Substitutions in an antibody Fv against a bacterial archease domain protein

The starting design is an antibody Fv that sits on an arginine-rich stretch of its target, a bacterial archease domain-containing protein. All structures and binding effects here come from computer modelling, not measurement.

Target: MTHDTYKYRFDESVPAQELEDTFMLAMLAVESLHGRSRVRMESRFNLDKARRTCVIDASTDVGSDLARIFTGFATKEYGERSVLIERSQPSGCACASKHRVAPAAEAGVAV

Starting design: VH: EVQLEQSGAELMKPGASVKISCKATGYAVNFPYMEWIKQRPGHSLEWIGEIDLFTGEAYYNEKVKGKVTFTADASSNTAYMQLSSLTSEDSAVYYCARLSVLDNYWGQGTTLTVSS VL: DIELTQSPATLSVTPGDSVSLSCRASQSVENDLHWYQQKSHESPRLLIKYDSELMSGIPSRFSGSGSGTDFTLSINSVETEDFGVYFCQQFDDDHMTFGGGTKLDIK

Computed backbone of the complex, before any changes:
């Protein structure tokens, strides 16, 4: 069963510490919306600042909001051309999900 | 697949200190927080606290402040729990775990015996 | 802190019996209550999240119900692999707590 996920690859020009700070700000925003216990129980992600990659599980309301907020913060802070975003959706769609989010340099937040 | 592998059993004397490790194996560790849980024989599970693997910030149950220190080494994907000033009440199995509804993974447990 | 009180401490049953295990919270946790199973010499396993939602791979003979302060784990037609200890767990904004456990033993 495929999870609903967002995958990010950031340009090397994005400083690793700024990327981490932006992600933590998005986590705090999500915490304000859902409460600390829900965020700890329902969030799943991997931020690798050295490789400039991030994966967010969006199968929960917490994860969906985190992905939306982080995408908005990141594209505003670094520009749409600095990040590639790919979304994988649940495989339960009858039309089979072959959709991929266009590269962030072209599409920005496509989801 | 991620697995949590803990260091082996420890036999310690009262007053000593011990450091228990928890290494994530498989693909890269994706846990923002690592929980530590104590279970004395025949007793329930007791939450000791957690460490944020991004920042190294630790949060402790107030009942264990001053006894326990959490650290982490991101380069080796390993979390550590140090217990100081050991007493017989510290004898227990200690687990590291990722406790969420999406990821619920437990280490195999580390048995600590404190005996004079 | 929120205390979780489980009863009974031990249930002795024959395979095929149906059982109910109780967990009471000292104050409302709404539906933020979870159930774990721990078999002898094993790490705990999450069975039920948010009171009543079975985790993937958990047999349908397990069910959870309740809300607020009173919660029940039910097992219809206990099987031999079900023997072990069952814990309830909650996580408020600051602290995680577990109940004292109910041991399900073979009669």
């Amino acid at each position: 069963m495929t999870h609903d996920t967002y995958k990010y690859r950031f340009d090397e020009s994005v400083p690793a510490q700024e990327l981490e700070d932006t992600f933590m700000l998005a986590m705090l925003a999500v915490e304000s919306l859902h409460g600390r216990s829900r965020v700890r129980m329902e969030s799943r992600f991997n931020l690798d600042k050295a490789r400039r990659t991030c994966v967010i599980d969006a199968s929960t309301d917490v994860g969906s909001d985190l992905a939306r907020i982080f995408t908005g913060f990141a594209t505003k802070e670094y520009g749409e051309r600095s990040v590639l975003i790919e979304r994988s959706q649940p495989s339960g769609c009858a039309c089979a999900s072959k959709h991929r989010v266009a590269p962030a340099a072209e599409a920005g937040v496509a989801v | 697949e991620v697995q949590l592998e803990q260091s082996g059993a420890e036999l310690m004397k009262p007053g000593a200190s011990v450091k228990i490790s928890c290494k994530a194996t498989g693909y890269a560790v994706n846990f923002p927080y690592m929980e530590w849980i104590k279970q004395r024989p025949g007793h329930s599970l007791e939450w000791i606290g957690e460490i944020d693997l991004f920042t190294g910030e630790a949060y402790y149950n107030e009942k264990v402040k001053g006894k326990v220190t959490f650290t982490a080494d991101a380069s080796s994907n390993t979390a550590y729990m140090q217990l100081s000033s050991l007493t017989s009440e510290d004898s227990a199995v200690y687990y590291c775990a990722r406790l969420s509804v999406l990821d619920n993974y437990w280490g195999q447990g580390t048995t600590l015996t404190v005996s004079s | 802190d929120i205390e979780l009180t489980q009863s009974p401490a031990t249930l002795s049953v024959t395979p095929g019996d149906s059982v109910s295990l109780s967990c009471r919270a000292s104050q409302s946790v709404e539906n933020d209550l979870h159930w774990y199973q721990q078999k002898s010499h094993e790490s705990p396993r999450l069975l039920i999240k948010y009171d009543s939602e079975l985790m993937s791979g958990i047999p349908s003979r397990f069910s959870g119900s309740g809300s607020g302060t009173d919660f029940t784990l039910s097992i219809n037609s206990v099987e031999t692999e079900d023997f072990g200890v069952y814990f309830c767990q909650q996580f408020d904004d600051d602290h995680m707590t577990f109940g004292g456990g109910t041991k399900l033993d073979i009669k």

Numbering is sequential along each chain; antibody residues are marked VH or VL, and unmarked residues belong to the target. Four salt bridges span the interface: VL Asp94 to Arg36, VL Asp32 to Arg38, VH Glu50 to Arg40 and VH Asp103 to Arg44. CDR-H3 runs along Met41 to Arg44, while CDR-H1 and CDR-H2 meet Phe45. Each step modifies the best design so far, the incumbent.

The first step is VH Leu102→Glu in CDR-H3, where leucine touches Glu42, Arg44 and Thr60 and its backbone hydrogen-bonds to Arg44. The variant is predicted to bind better and becomes the incumbent. Glutamate lies against His3 and Arg44. No salt bridge appears, but an acid probably suits these basic surroundings.

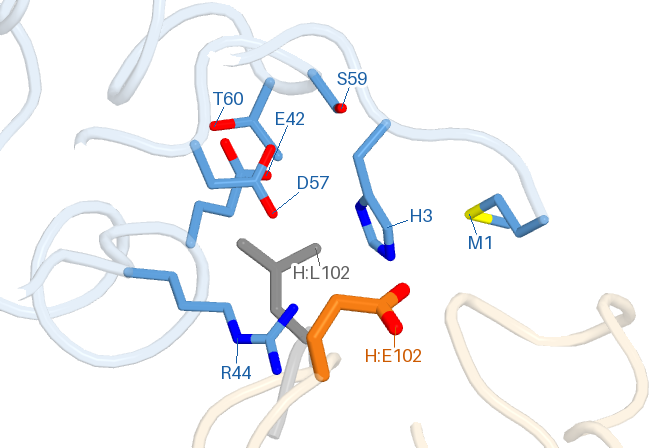
VH Leu102→Glu near His3, Glu42, Arg44 and Thr60, with the old side chain gray, the new one orange and target residues blue. These views use one predicted model apiece and draw its polar contacts as dashes; only those that persist from model to model count as bonds in the text.

Next come VH Tyr33→Asn, VH Asp52→Asn and VL Asp94→Glu. The tyrosine hydrogen-bonds to Glu31 and rests on Arg36 and Arg40. VH Asp52 sits near the like-charged Glu31, while VL Asp94 engages Arg36, Ser37 and Arg40. This combination falls far behind in the prediction and is dropped. It cannot be placed reliably on the target, so contacts cannot explain the loss.

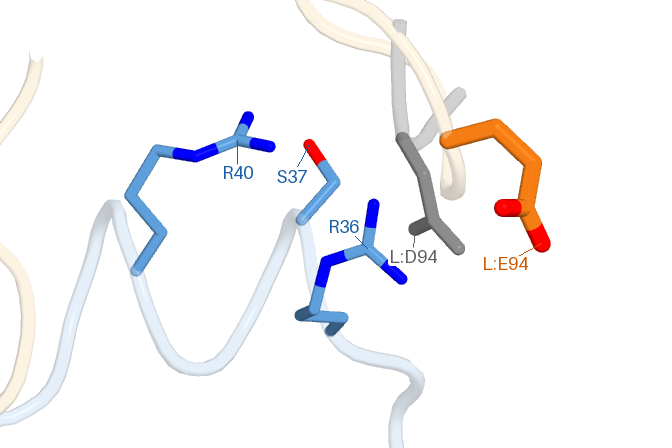
VL Asp94→Glu beside Arg36, Ser37 and Arg40, with the variant overlaid on the earlier pose.

VH Ser100→Asn changes a CDR-H3 serine that leans on Met41. It comes out ahead in the prediction and is kept. Asparagine hydrogen-bonds to the backbone of Met41 and Ser43 and also touches Arg44. Its longer amide side chain likely reaches main-chain groups that serine cannot.

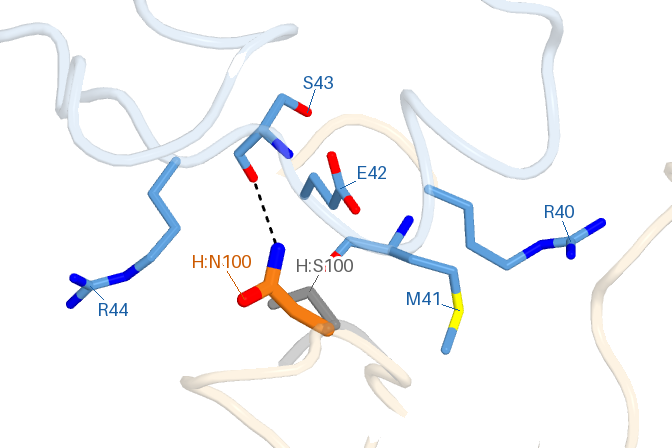
VH Ser100→Asn along the stretch from Arg40 to Arg44.

VH Val29→Phe and VL Glu30→Ser alter the first CDR of each chain, at positions without stable target contact. Predicted binding improves, and both carry forward. Neither new residue settles on the target, although neighbouring VH Asn30 gains a hydrogen bond to Asn46. The effect may be indirect, and neither substitution can be credited alone.

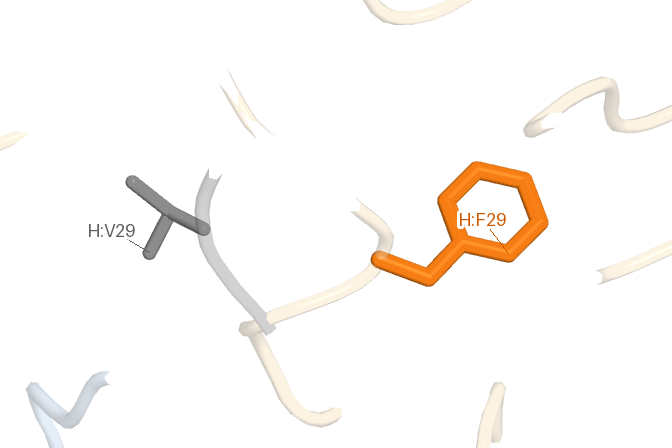
VH Val29→Phe, with the old binder overlaid on the new pose and no target residue near enough to draw.

The following step combines VH Val101→Tyr, VL Asp32→Tyr and VL His34→Ser. The valine touches Met41 and shares a backbone hydrogen bond with it, the aspartate pairs with Arg38, and the histidine grazes Met41. The variant is predicted to bind far worse, so the incumbent stays. The backbone bond survives, but the Arg38 salt bridge gives way to a hydrogen bond and packing, and the Fv shifts. Losing that charge pair may contribute.

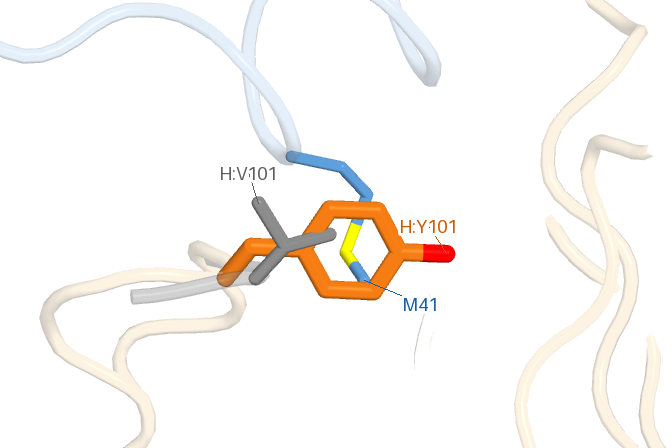
VH Val101→Tyr next to Met41.

VL Phe91→Tyr adds a hydroxyl to a CDR-L3 residue that rests on Met41 and bonds to Ser37 through its backbone. The prediction puts it far behind, and it is discarded. Tyrosine gains a hydrogen bond to Arg40, yet the Fv moves and VH Pro32 loses Met27 and Val39. There is probably too little room for the hydroxyl, so a local gain disturbs the wider fit.

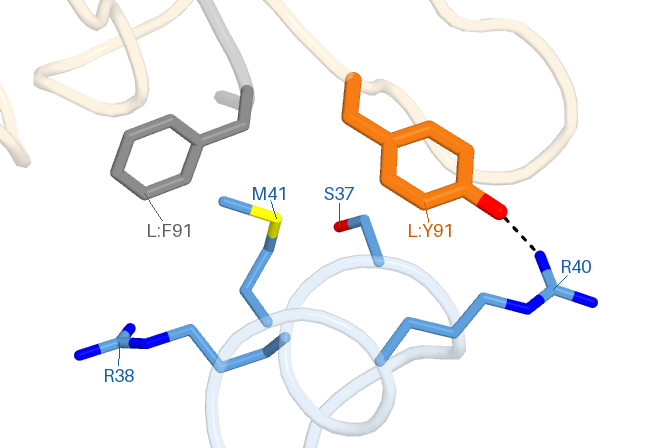
VL Phe91→Tyr among Ser37, Arg38, Arg40 and Met41.

VH Phe54→Leu, VL Phe91→Ser and VL Met96→Leu come together. VH Phe54, in CDR-H2, covers Phe23, Met24 and Phe45, while the two VL side chains touch Met41 and Arg40, respectively. Predicted binding is about level, leaving the incumbent in place. VH Leu54 gives up Phe45 and both VL positions keep their contacts, suggesting that neither aromatic ring is essential.

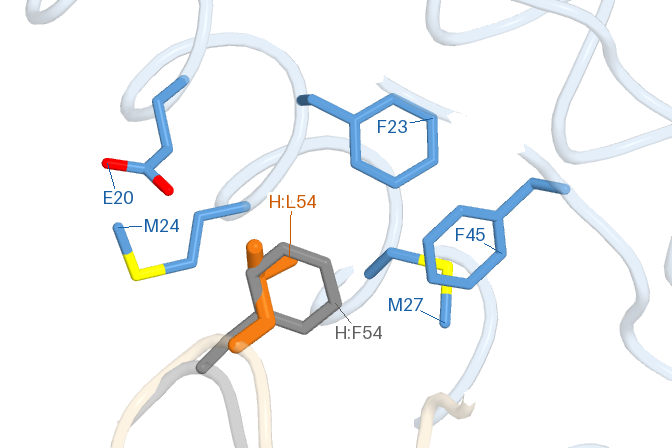
VH Phe54→Leu near Phe23, Met24, Met27 and Phe45.

The same positions, with the same initial contacts, now receive VH Phe54→Trp, VL Phe91→Met and VL Met96→Trp. This set is predicted to bind worse and is not kept. VH Trp54 adds Glu20 and Leu47, and VL Trp96 adds Met41, but VL Met91 lacks the bond to Ser37 and VH Pro32 again loses Met27 and Val39. The extra bulk may unseat neighbouring loops.

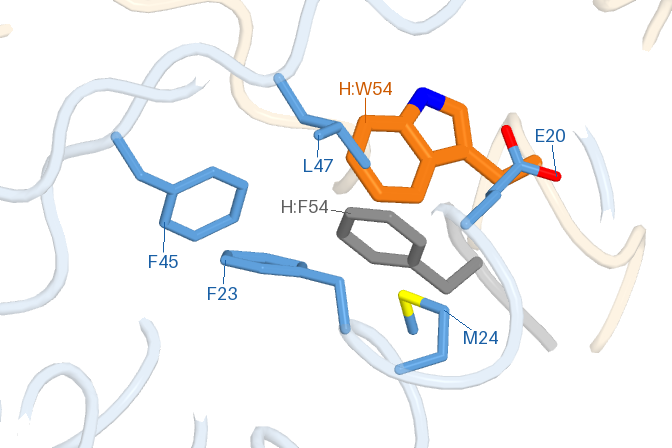
VH Phe54→Trp with Glu20, Phe23, Met24, Phe45 and Leu47.

VH Phe31→Thr and VH Tyr59→Arg replace a CDR-H1 ring that brushes Phe45 and a CDR-H2 ring lying against Arg36. The pair comes out far behind in the prediction and is set aside. Threonine touches Arg44, VH Asn30 loses Asn46 and Leu47, and the new arginine sits close to Arg36 and Arg40. Charge repulsion is a plausible cause, though it is not tested alone.

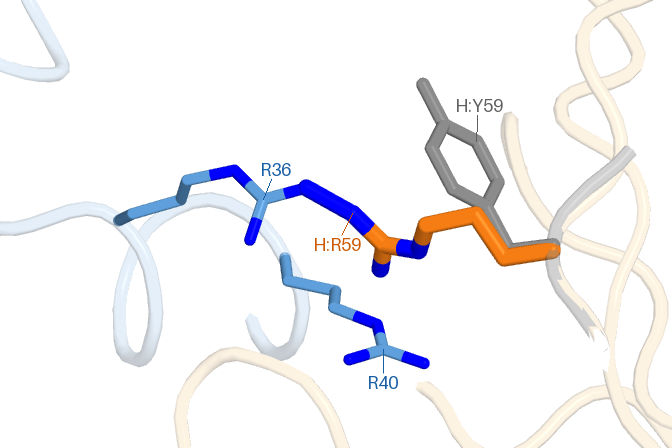
VH Tyr59→Arg near Arg36 and Arg40, with the old binder overlaid on the new pose.

VH Phe54→Leu and VL Phe91→Ser return, at their sites by Phe23 and Met41, now with VH Tyr33→Phe. That CDR-H1 tyrosine hydrogen-bonds to Glu31 and touches Arg36, Val39 and Arg40. The trio is predicted to bind better and enters the incumbent. VH Phe33 keeps the packing without the hydrogen bond, VH Leu54 meets Phe23 and Met27, and VL Ser91 retains Ser37 and Met41. New hydrogen bonds join VL Tyr50 to Arg38 and VL Asp93 to Ser37. The earlier level result hints that removing the hydroxyl matters, but no variant isolates it.

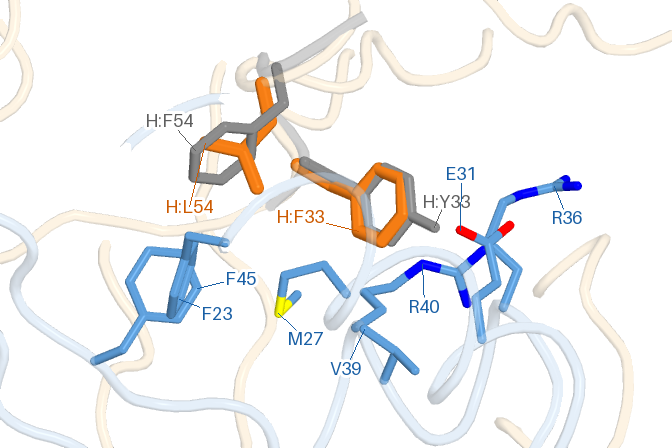
VH Tyr33→Phe and VH Phe54→Leu amid Phe23, Met27, Glu31, Arg36, Val39 and Arg40.

VH Pro32→Leu is paired with VL Glu53→Thr. The proline nestles against Met27, Val39 and Phe45, whereas the CDR-L2 glutamate has no lasting contact. The prediction hardly changes, and neither is adopted. Leucine keeps Met27 and Phe45 but misses Val39, and threonine stays off the target. A new contact between VH Leu54 and Met24 may offset the loss.

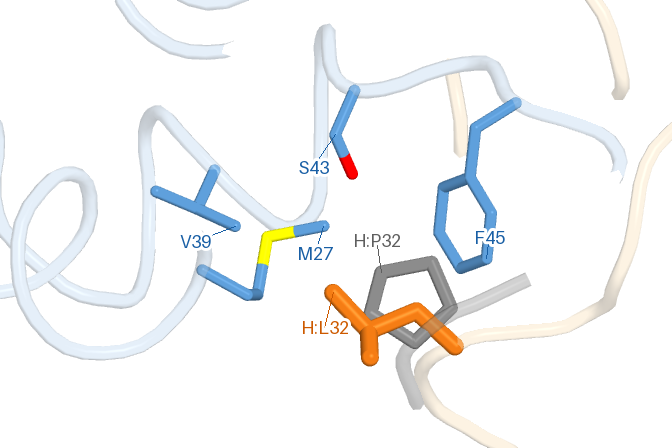
VH Pro32→Leu beside Met27, Val39, Ser43 and Phe45.

VH Pro32→Leu is tried on that hydrophobic patch again, with VH Ala58→Thr at a CDR-H2 position lacking steady contact. The variant roughly ties in the prediction, so the incumbent holds. Leucine makes the same contacts as before, and threonine finds no partner. The patch seems to accept either nonpolar side chain.

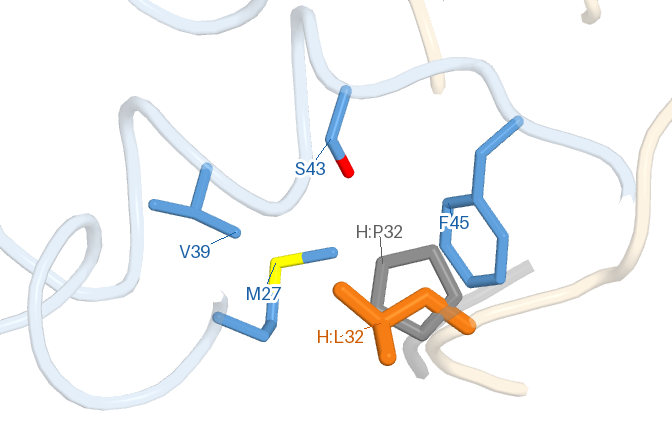
VH Pro32→Leu in this variant, with Met27, Val39, Ser43 and Phe45.

VL Val29→Ile enlarges a CDR-L1 residue that does not engage the target. Predicted binding stays about the same, and valine remains. Isoleucine makes no stable contact either, which probably explains the indifference.

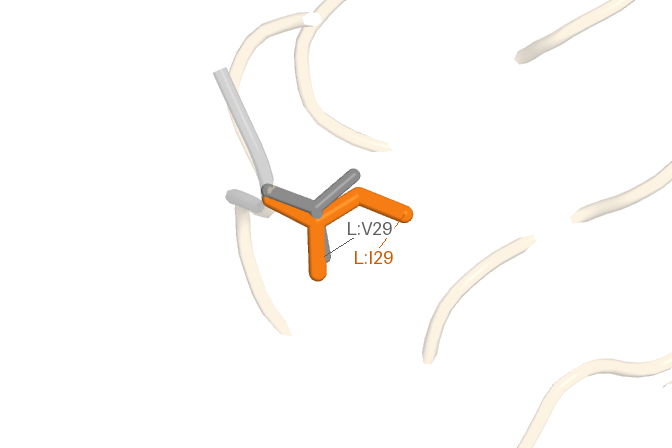
VL Val29→Ile, with no target residue close enough to show.

VH Glu35→Gln and VH Tyr59→Asn change a CDR-H1 acid salt-bridged to Arg40 and the ring resting on Arg36. Modelled binding is far worse, and both are dropped. Neither replacement holds on to the target, and VH Phe33 loses Arg36 and Val39. Removing support from two arginines at once is the likely cost.

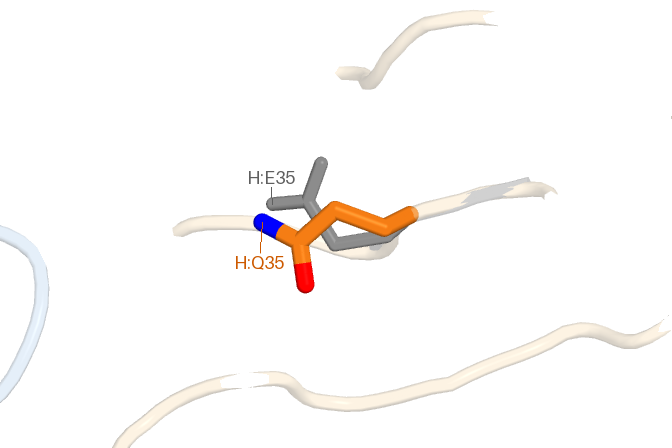
VH Glu35→Gln, with the old binder overlaid on the new pose and no target residue within drawing range.

VH Phe29→Trp, VH Glu35→Gln and VH Asp103→Gln follow. The phenylalanine has no settled contact, while the acids form salt bridges with Arg40 and Arg44, respectively. This variant comes out behind in the prediction and is passed over. Tryptophan spreads across Thr5, Arg44, Phe45 and Val55 to Asp57, and each glutamine still touches its arginine. The added packing apparently cannot replace the lost charge pairs.

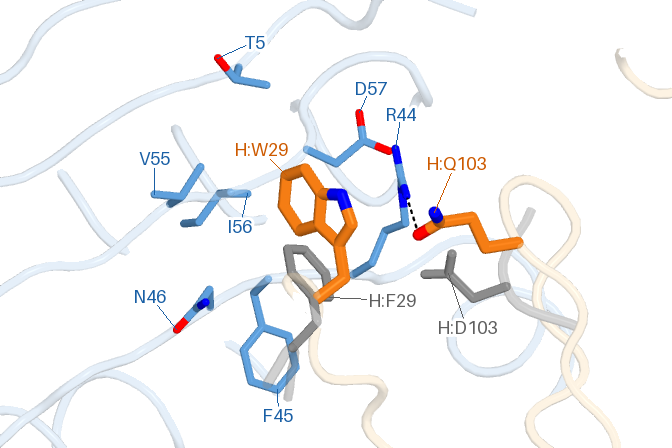
VH Phe29→Trp and VH Asp103→Gln near Thr5, Arg44, Phe45 and Val55 to Asp57.

VL Met96→Leu is tested alone, at the CDR-L3 position against Arg40. It draws about level in the prediction, so methionine stays. Leucine touches the same arginine, suggesting that either medium-sized nonpolar residue serves.

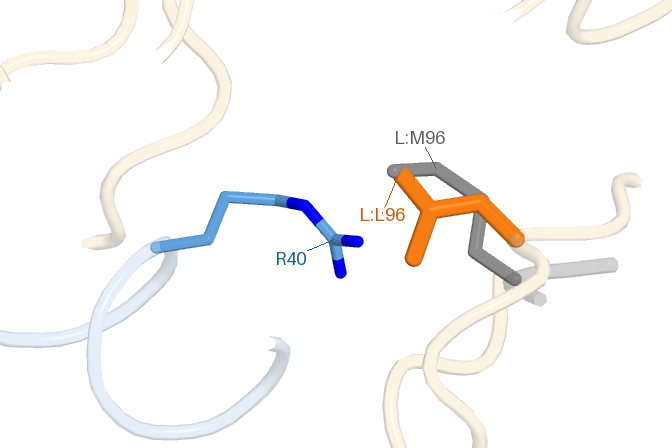
VL Met96→Leu next to Arg40.

The best design overall carries VH Val29→Phe, VH Tyr33→Phe, VH Phe54→Leu, VH Ser100→Asn, VH Leu102→Glu, VL Glu30→Ser and VL Phe91→Ser. It is predicted to bind far better than the start, with a confidently modelled interface.

Final design: VH: EVQLEQSGAELMKPGASVKISCKATGYAFNFPFMEWIKQRPGHSLEWIGEIDLLTGEAYYNEKVKGKVTFTADASSNTAYMQLSSLTSEDSAVYYCARLNVEDNYWGQGTTLTVSS VL: DIELTQSPATLSVTPGDSVSLSCRASQSVSNDLHWYQQKSHESPRLLIKYDSELMSGIPSRFSGSGSGTDFTLSINSVETEDFGVYFCQQSDDDHMTFGGGTKLDIK

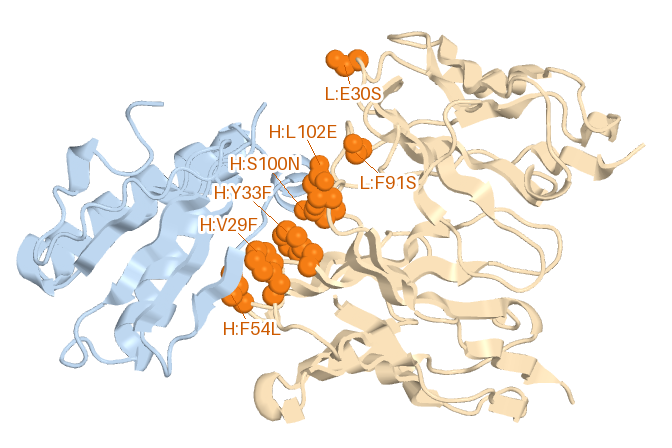
The whole final complex, with the target pale blue, the binder pale orange and side chains that differ from the start as orange spheres.

The predictions favor a binder that meets this target's arginines with acids: VH Glu35 and VH Glu50 at Arg40, VH Glu50 and VL Asp94 at Arg36, VL Asp32 at Arg38, and VH Glu102 and VH Asp103 at Arg44. They also favor hydrogen bonds to the backbone around Met41, supplied by the amide of VH Asn100 and the main chain of VH Val101.

Around these polar anchors, the preferred packing uses aromatic rings at VH 33 and VH 59 and modest nonpolar residues at VH 32, VH 54 and VL 96, with serine sufficient at VL 91. The clearest single thing to avoid is tyrosine at VL 91. Combined substitutions also argue against neutralizing the salt-bridging acids, placing positive charge near Arg36 and Arg40, or crowding the interface with tryptophans, whose extra contacts do not come with better predicted binding.